# Antibody Fv edits against a Pseudomonadaceae dehydratase

Target, a dehydratase from Pseudomonadaceae (possibly one domain): MSAMPRTFDDLQVDDCLSLSRSISAADVALFAELCGDDNPLHMDDAFAAGTAFGRRVVHGMFSAALISAVHTRLTGPGFVYVGQNLSFKGPVHIGDTLSVEVRVAEKKAAKQVLVCESRVVNQNGVSVVEGRSALKALGAVSLDA

Starting Fv, with heavy (HC) and light (LC) chains each numbered sequentially: VH: EVQLVESGGGLVQPGGSLRLSCAASGFTISDYSMHWVRQAPGKGLEWVGLIYPFAGNTIYDPKFQDRATISADNSKNTAYLQMNSLRAEDTAVYYCARGVLSRFDYWGQGTLVTVSS VL: DIQMTQSPSSLSASVGDRVTITCRASRDVSNELNWYQQKPGKAPKVLIYYADRLQEGVPSRFSGSGSGTDYTLTISSLQPEDFATYYCLQTYEGPTTFGQGTKVEIK

Predicted complex (target, then binder):
């Protein structure tokens, strides 16, 4: 189910959305199957026990992919990623609850680009991902073509 | 215009309870995190906890976790703080604040809770 | 918990002075550090977030710097309306914690 469409002019600086979800072992297995990243650091607790993490960690990119879902809910379907920077600030484990926050930080009207800030926080209030995104408005003329 | 209005403060006896409300207007609370921060008279600021009202998940300072409950009613656009087993050191102005990522960009005026016998 | 220690606890300065307030965290907070201003009888207001980002509507005489455990708020040319108490806040790790505050008095 897609979010309601919003235009570039409908979005204002400081518009924000937050969503939360828990991460299951099945989620990690599906992500690994889909993207092909089956590194035993993510898949095998015995392997991870020999690392500083002590047990397997969720793919950093899986945690970051949740930011994309929140962007879609914030803007609706009329925008596309044109850039992103991410910092991975700490590990995520199976069973964690992640809260994902996205804010419109800047509007570049000439290019119809939103610049957004994002943050992912676990159930203990620990920042695990921090990021900045650029999304370009597709405009009314491009949505149905 | 974004506005937050706290209510429910007043005089409470030790061992009693408080239930504070934070009525929000000009934005939808389920899009943000909502925080409670308190300030004892003449003292600094102290974070109590937060709620993400969309999913209802909460995070507390551990020193309040056994006796504080933060909740939200999205249909009323209102967040709440319940605290039990009150002590004199809980006397403070209680603020609610809207969280945007890691910062509190709008605050209410605060409501004073006084705990004394 | 991460403890935040501000320096100094109070200061007096003249209009036009450059004022510097420091905040030290007991552990690395990875630039998740805010600065708040509070005037008597009022709620706090955010000035700086993520160590060095200026909140919209805040005068450019306010700036933030630092990294790791050591952070600084600078007022480049103190104005009469800057009489207030200033707090730092870390948001890297729960519980989010404030410094004890720095009171700035105008001579």
């Amino acid at each position: 189910m897609s979010a309601m469409p919003r235009t570039f002019d409908d979005l204002q600086v400081d518009d924000c959305l937050s969503l939360s979800r828990s991460i299951s072992a099945a989620d990690v297995a599906l992500f690994a199957e889909l993207c092909g990243d089956d590194n035993p650091l993510h898949m095998d607790d015995a392997f991870a026990a020999g690392t500083a993490f002590g047990r397997r960690v969720v793919h950093g990119m899986f945690s970051a992919a949740l930011i994309s879902a929140v962007h879609t809910r914030l803007t609706g379907p009329g925008f596309v990623y044109v850039g992103q920077n991410l910092s991975f600030k700490g590990p995520v484990h199976i069973g964690d609850t992640l809260s994902v926050e996205v804010r419109v930080a800047e509007k570049k009207a000439a290019k119809q680009v939103l610049v957004c800030e994002s943050r992912v926080v676990n159930q203990n209030g620990v920042s695990v991902v921090e990021g900045r995104s650029a999304l370009k408005a597709l405009g009314a003329v491009s949505l149905d073509a | 215009e974004v506005q937050l209005v706290e209510s429910g403060g007043g005089l409470v006896q030790p061992g009693g309870s408080l239930r504070l409300s934070c009525a929000a207007s000009g934005f939808t609370i389920s899009d943000y995190s909502m925080h409670w921060v308190r300030q004892a008279p003449g003292k600094g600021l102290e974070w109590v906890g937060l709620i993400y009202p969309f999913a209802g998940n909460t995070i507390y300072d551990p020193k309040f976790q056994d006796r504080a409950t933060i909740s939200a009613d999205n249909s009323k656009n209102t967040a709440y703080l319940q605290m039990n087993s009150l002590r004199a050191e809980d006397t403070a102005v209680y603020y609610c604040a809207r969280g945007v990522l890691s910062r509190f960009d709008y605050w209410g005026q605060g409501t004073l809770v006084t705990v004394s016998s | 918990d991460i403890q935040m220690t501000q320096s100094p606890s109070s200061l007096s300065a003249s209009v036009g002075d450059r004022v510097t307030i420091t905040c030290r965290a007991s552990r690395d907070v990875s630039n998740e550090l805010n600065w708040y201003q509070q005037k008597p009888g009022k709620a706090p207001k955010v000035l700086i977030y993520y160590a060095d980002r200026l909140q919209e509507g805040v005068p450019s005489r306010f700036s933030g710097s630092g990294s790791g455990t050591d952070y600084t708020l600078t007022i480049s040319s103190l104005q009469p309306e800057d009489f207030a108490t200033y707090y730092c806040l870390q948001t890297y790790e729960g519980p989010t914690t404030f410094g004890q505050g720095t009171k700035v008095e105008i001579k």

All structures and binding effects described here were computed, not measured.

## Round 1: LC E32→L, LC Y49→V

LC E32 formed salt bridges with target K89 and R119 and hydrogen-bonded to S127, while framework residue LC Y49 hydrogen-bonded to target R103. Replacing both gave a far poorer predicted binder, so the starting design remained the reference. No reliable pose emerged. Removing an acid from between two basic residues was a plausible cause, though neither edit was tested alone.

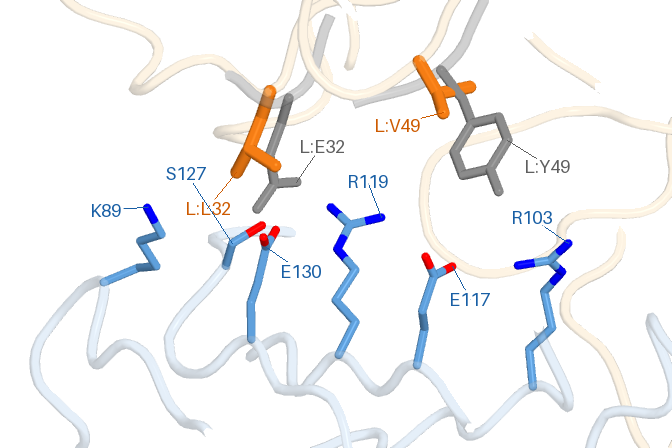
LC E32→L and Y49→V (old side chains gray, new orange) with target K89, R103 and R119 (blue). Each close-up shows one of several predicted models, with close polar atoms joined by dashes; a bond that most other predictions lack is treated as absent in the text.

## Round 2: HC D31→N, HC R103→Y, LC Y92→F

HC D31 touched target L17 and S18. In CDR-H3, HC R103 paired with target D14 but lay against the like-charged target R103. LC Y92 contacted target K89 and S127.

The variant was a better predicted binder and became the reference. HC Y103 hydrogen-bonded to target R103, HC N31 and LC F92 kept their backbone bonds to target S18 and S127, and LC R53 gained a salt bridge with target E130. Relief of charge repulsion may have helped, but the three edits shared the credit.

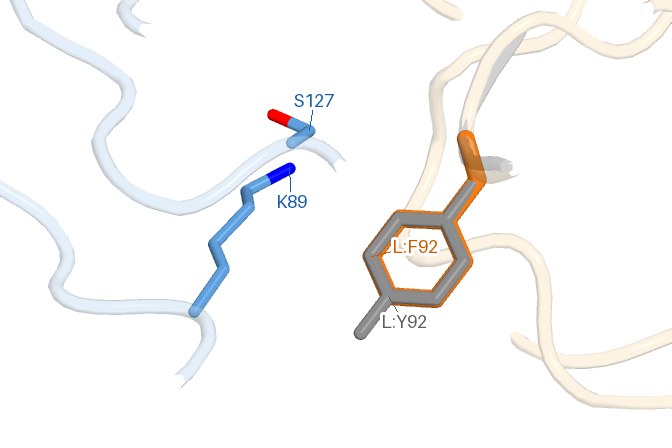
LC Y92→F with target K89 and S127.

## Round 3: LC T91→S, LC E93→Q

In CDR-L3, the LC T91 backbone hydrogen-bonded to target R119, and LC E93 grazed target G125 and V126. Predicted binding was essentially unchanged, and the reference stayed. The new residues made the same contacts, suggesting that neither the threonine methyl nor the glutamate charge contributed much.

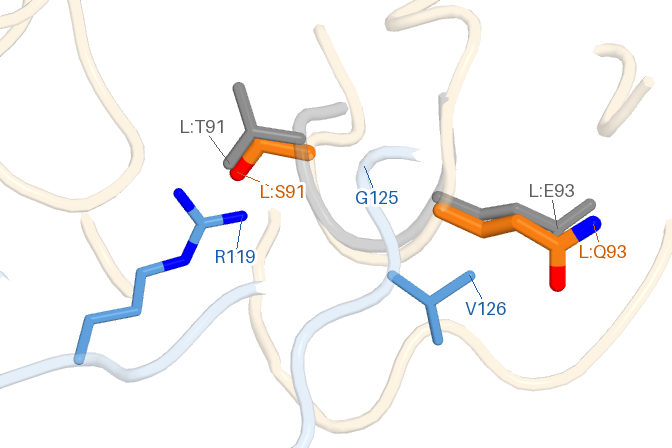
LC T91→S and E93→Q with target R119, G125 and V126.

## Round 4: LC T91→Y, LC E93→Y

The same two residues, beside target R119, G125 and V126, became tyrosines. This made a poorer predicted binder, which was dropped. LC Y91 kept the backbone bond and added packing against target R119, while LC Y93 only brushed target G125. These contacts did not explain the decline.

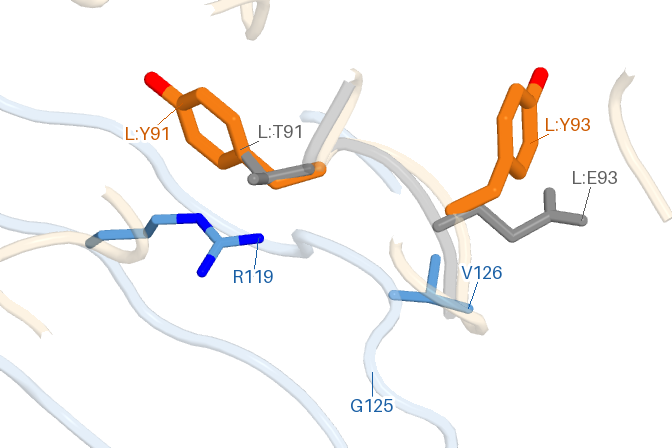
LC T91→Y and E93→Y with target R119, G125 and V126.

## Round 5: HC A55→S, LC R53→K, LC T91→V

HC A55 lightly touched target S20, LC R53 formed salt bridges with target E117 and E130, and LC T91 bonded to target R119. The result was a much poorer predicted binder with no dependable pose, and the reference held. Lysine may have bridged two acids less well than arginine's broad guanidinium group, but the other edits could also have been responsible.

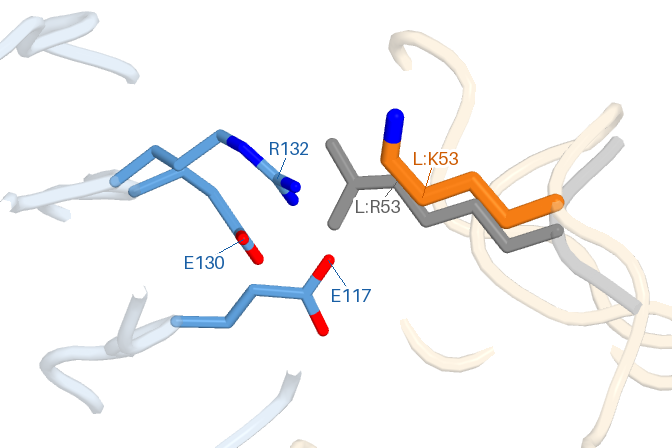
LC R53→K with target E117, E130 and R132.

## Round 6: HC A55→S, LC E32→D

HC A55 sat at the edge of target S20, and LC E32 reached target K89, R119 and S127. A far poorer predicted binder resulted and was set aside.

LC D32 lost all three contacts and lay near the like-charged target E130. HC S55 hydrogen-bonded to target S20, while HC N57 lost its bonds to S20 and S99, and LC R53 its bridge to E130. Aspartate, one carbon shorter, probably could not span the basic pair.

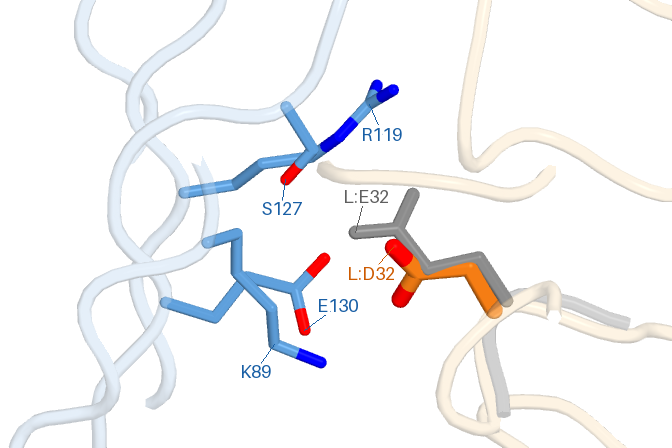
LC E32→D with target K89, R119, S127 and E130.

## Round 7: LC S30→R, LC F92→H, LC G94→A

LC S30 hydrogen-bonded to target K89, LC F92 rested on target K89 and S127, and LC G94 shared a backbone bond with target G125. The variant was a comparable predicted binder and was not adopted.

Backbone bonds survived at all three positions. LC R30 added packing but brought positive charge near target K89, LC H92 lost the ring packing, and LC A94 leaned on target G125. Gains and losses may have cancelled.

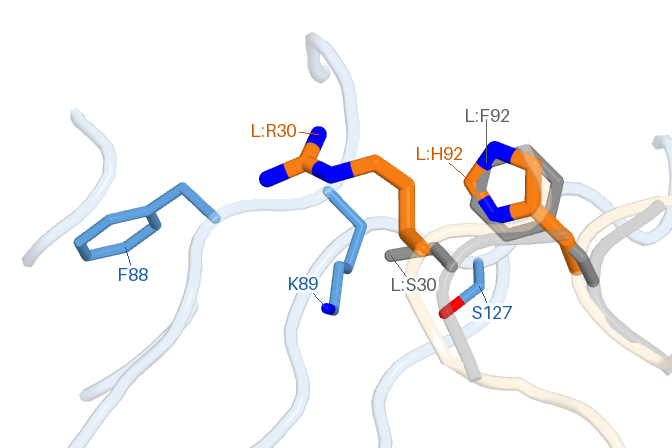
LC F92→H and S30→R with target F88, K89 and S127.

## Round 8: HC Y52→G, HC S102→G, LC G94→A

HC Y52 covered target S99, E101 and V121 and hydrogen-bonded to E101. HC S102 touched target R119, and LC G94 bonded to target G125. Together the edits produced a far poorer predicted binder, leaving the reference in place. The Fv could not be positioned reliably. Since LC A94 had appeared tolerable in round 7, the two deleted HC side chains were the likelier cause.

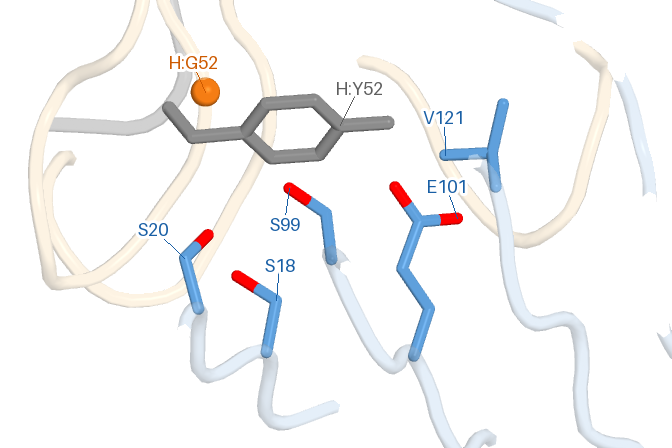
HC Y52→G, laid onto the reference pose, with target S99, E101 and V121.

## Round 9: HC N31→D, HC Y52→F, LC E32→D

HC N31 bonded to target S18, HC Y52 to target E101, and LC E32 to target K89, R119 and S127. This combination was a poorer predicted binder and was not kept.

HC D31 preserved the backbone bonds, and HC F52 kept the packing without the hydrogen bond. LC D32 held target K89 and S127 but missed R119 and sat near E130, which lost its bridge to LC R53. The missing polar contacts likely accounted for the decline.

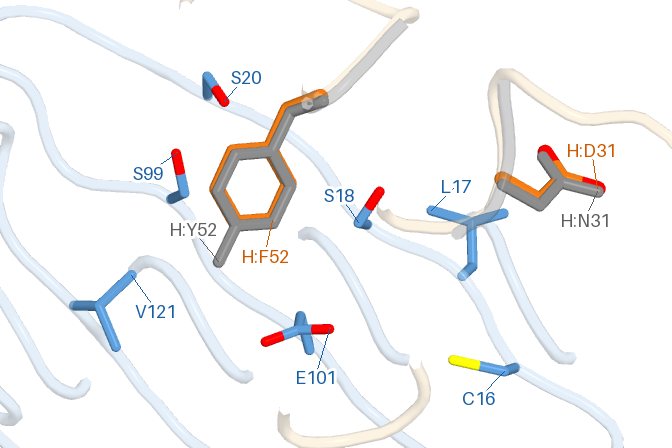
HC Y52→F and N31→D with target S18, S99, E101 and V121.

## Round 10: HC S102→A, LC E32→L

Both original residues contacted target R119, and LC E32 also held K89 and S127. The reference stood, as the variant was a much poorer predicted binder without a trustworthy pose. Both variants carrying LC L32 had now fared this way, suggesting that a hydrophobic side chain did not suit this charged patch.

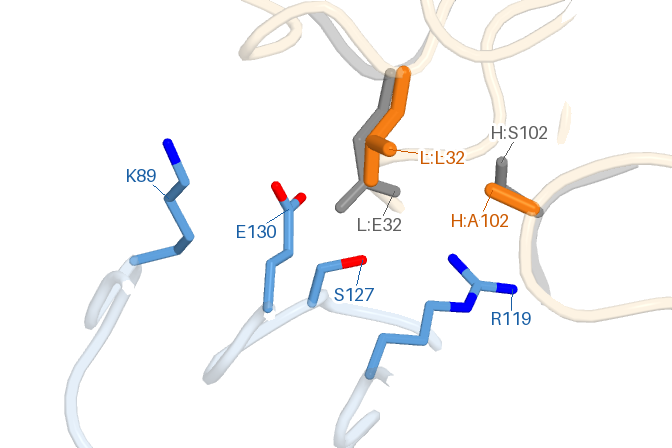
LC E32→L and HC S102→A with target K89, R119 and S127.

## Round 11: HC L101→I, LC F92→Y, LC G94→M

HC L101 nestled among target E101, R103, E117 and S118, with backbone bonds to E101 and R119. LC F92 touched target K89 and S127, and LC G94 bonded to target G125.

The edits yielded a far poorer predicted binder and were discarded. No clear pose formed. LC Y92 had been accommodated in the starting design, so isoleucine's branching near the backbone or methionine's bulk was more suspect.

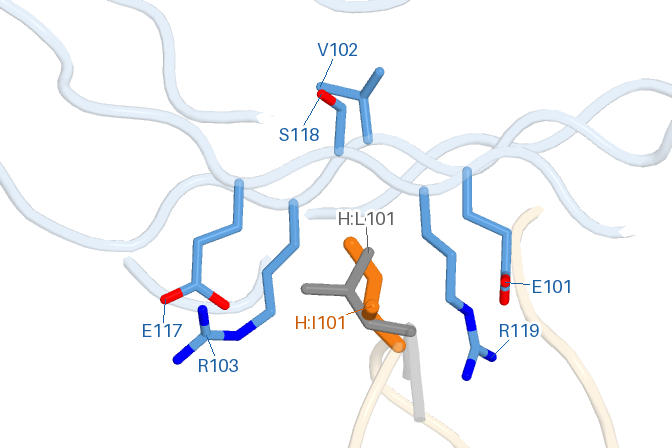
HC L101→I with target E101, R103, E117, S118 and R119.

## Round 12: HC Y52→N, LC Y50→N, LC E93→H

HC Y52 lay across target S99, E101 and V121. LC Y50 hydrogen-bonded to target K89 and rested on E130, while LC E93 skimmed target G125 and V126. The variant, a much poorer predicted binder, was not carried forward. Its pose was uncertain, but two small amides probably could not replace the surface supplied by two rings.

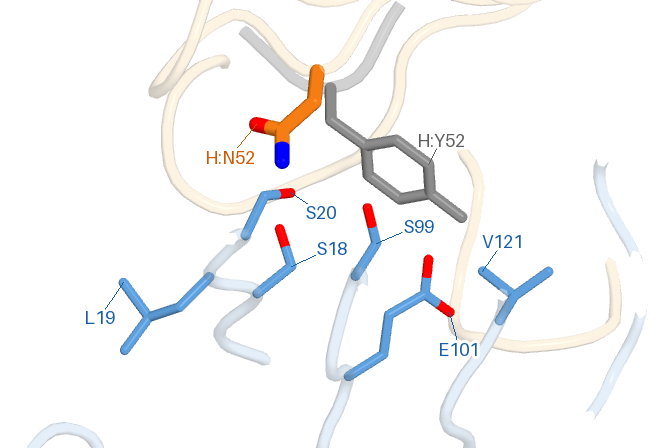
HC Y52→N, laid onto the reference pose, with target S99, E101 and V121.

## Round 13: HC Y32→L, HC F54→K, LC S30→V

HC Y32 sat against target C16, HC F54 against target L19, and LC S30 hydrogen-bonded to target K89. Changing them made the Fv a far poorer predicted binder, and the reference was retained. With no reliable pose, the cause remained open. Placing a charged lysine against hydrophobic target L19 was one possibility.

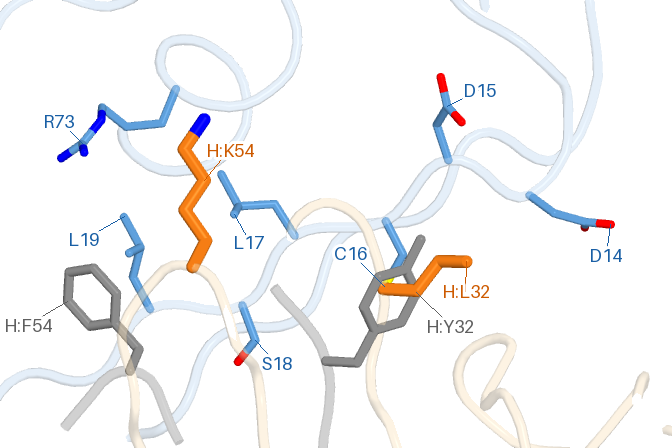
HC Y32→L and F54→K with target C16, L17 and L19.

## Round 14: HC A55→S, LC T96→Y

HC A55 scarcely reached target S20, and LC T96 in CDR-L3 had no consistent target contact. The pair gave a better predicted binder, which became the reference.

LC Y96 hydrogen-bonded to target R119 and to the backbone of G125, also packing against that glycine. HC S55 bonded to target S20 while HC N57 lost two bonds, the same trade as in round 6. The tyrosine's longer reach was therefore the likelier source of the gain.

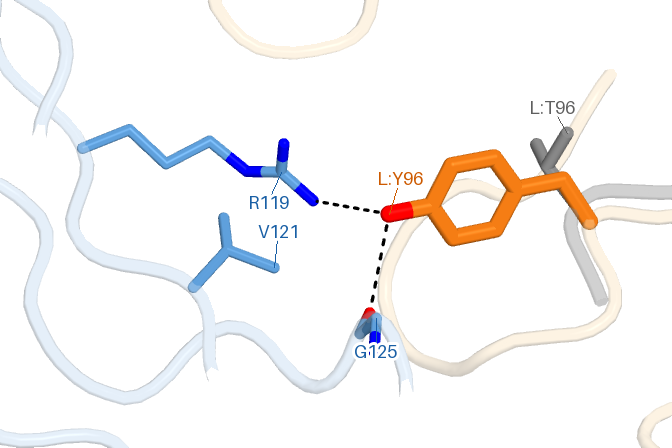
LC T96→Y with target R119, V121 and G125.

## Round 15: HC Y52→F, HC F54→L, LC E32→D

HC Y52 touched target S99 and bonded to E101, HC F54 rested on target L19, and LC E32 engaged target K89, R119 and S127. This variant was a better predicted binder and took over as the reference.

HC F52 packed against target S99 and V121, HC L54 spread across target S18, L19 and S20, and HC N57 gained a bond to the target Q123 backbone. LC D32 kept target K89 and S127 but not R119. The HC S55 and LC S30 side chains lost their hydrogen bonds.

HC F52 and LC D32 had both featured in the poorer variant of round 9. Here LC Y96 already engaged target R119, perhaps making the shorter acid affordable, and the leucine's wider packing may also have helped.

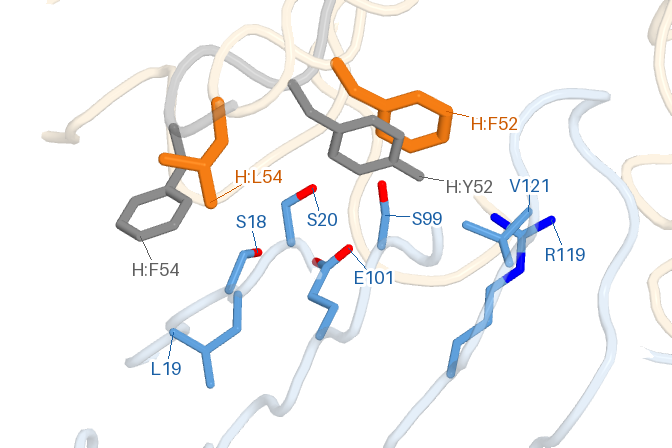
HC Y52→F and F54→L with target S18, L19, S20, S99 and V121.

## Round 16: HC G99→Y, HC V100→T, HC S102→T

In CDR-H3, HC G99 grazed target E101, HC V100 lay against target R103, and HC S102 against target R119. The outcome was a far poorer predicted binder with no dependable pose, and the reference stayed. A large ring in place of glycine may have distorted the loop, although the threonines could also have contributed.

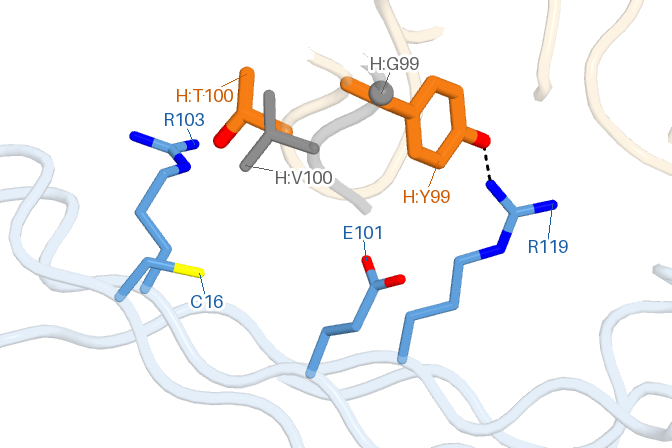
HC V100→T and G99→Y with target C16, E101, R103 and R119.

## The combined edits

The best design was the round 15 reference, a far better predicted binder than the start. It carried HC D31→N, Y52→F, F54→L, A55→S and R103→Y, with LC E32→D, Y92→F and T96→Y.

Final sequence: VH: EVQLVESGGGLVQPGGSLRLSCAASGFTISNYSMHWVRQAPGKGLEWVGLIFPLSGNTIYDPKFQDRATISADNSKNTAYLQMNSLRAEDTAVYYCARGVLSYFDYWGQGTLVTVSS VL: DIQMTQSPSSLSASVGDRVTITCRASRDVSNDLNWYQQKPGKAPKVLIYYADRLQEGVPSRFSGSGSGTDYTLTISSLQPEDFATYYCLQTFEGPYTFGQGTKVEIK

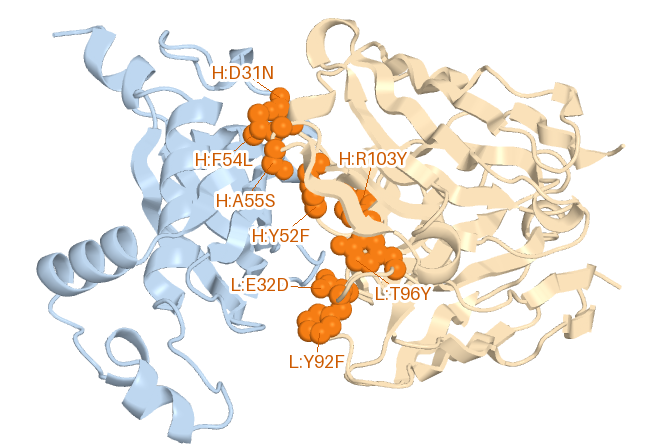
The final complex, with the target pale blue, the binder pale orange and side chains that differ from the start as orange spheres.

## What the predictions favored

At target K89 and R119, the predictions favored an acid at LC 32, supported by tyrosines at LC 50 and 96. Glutamate reached both charges, whereas aspartate appeared in an improved design only alongside LC Y96 and HC L54. Nearby, LC R53 paired with target E117, and LC F92 covered target K89 and S127.

On the HC side, they favored a ring at HC 52 over target S99 and V121, a hydrophobic residue at HC 54 against target L19, and possibly a neutral residue at HC 103. HC V100, L101 and S102 carried the contact with the target strands bearing E101, R103 and R119.

The changes to avoid, all inferred from combined edits, were leucine at LC 32, loss of the HC 52 ring, lysine at HC 54, paired tyrosines at LC 91 and 93, a long side chain at LC 94, and reshaping HC 99 to 102.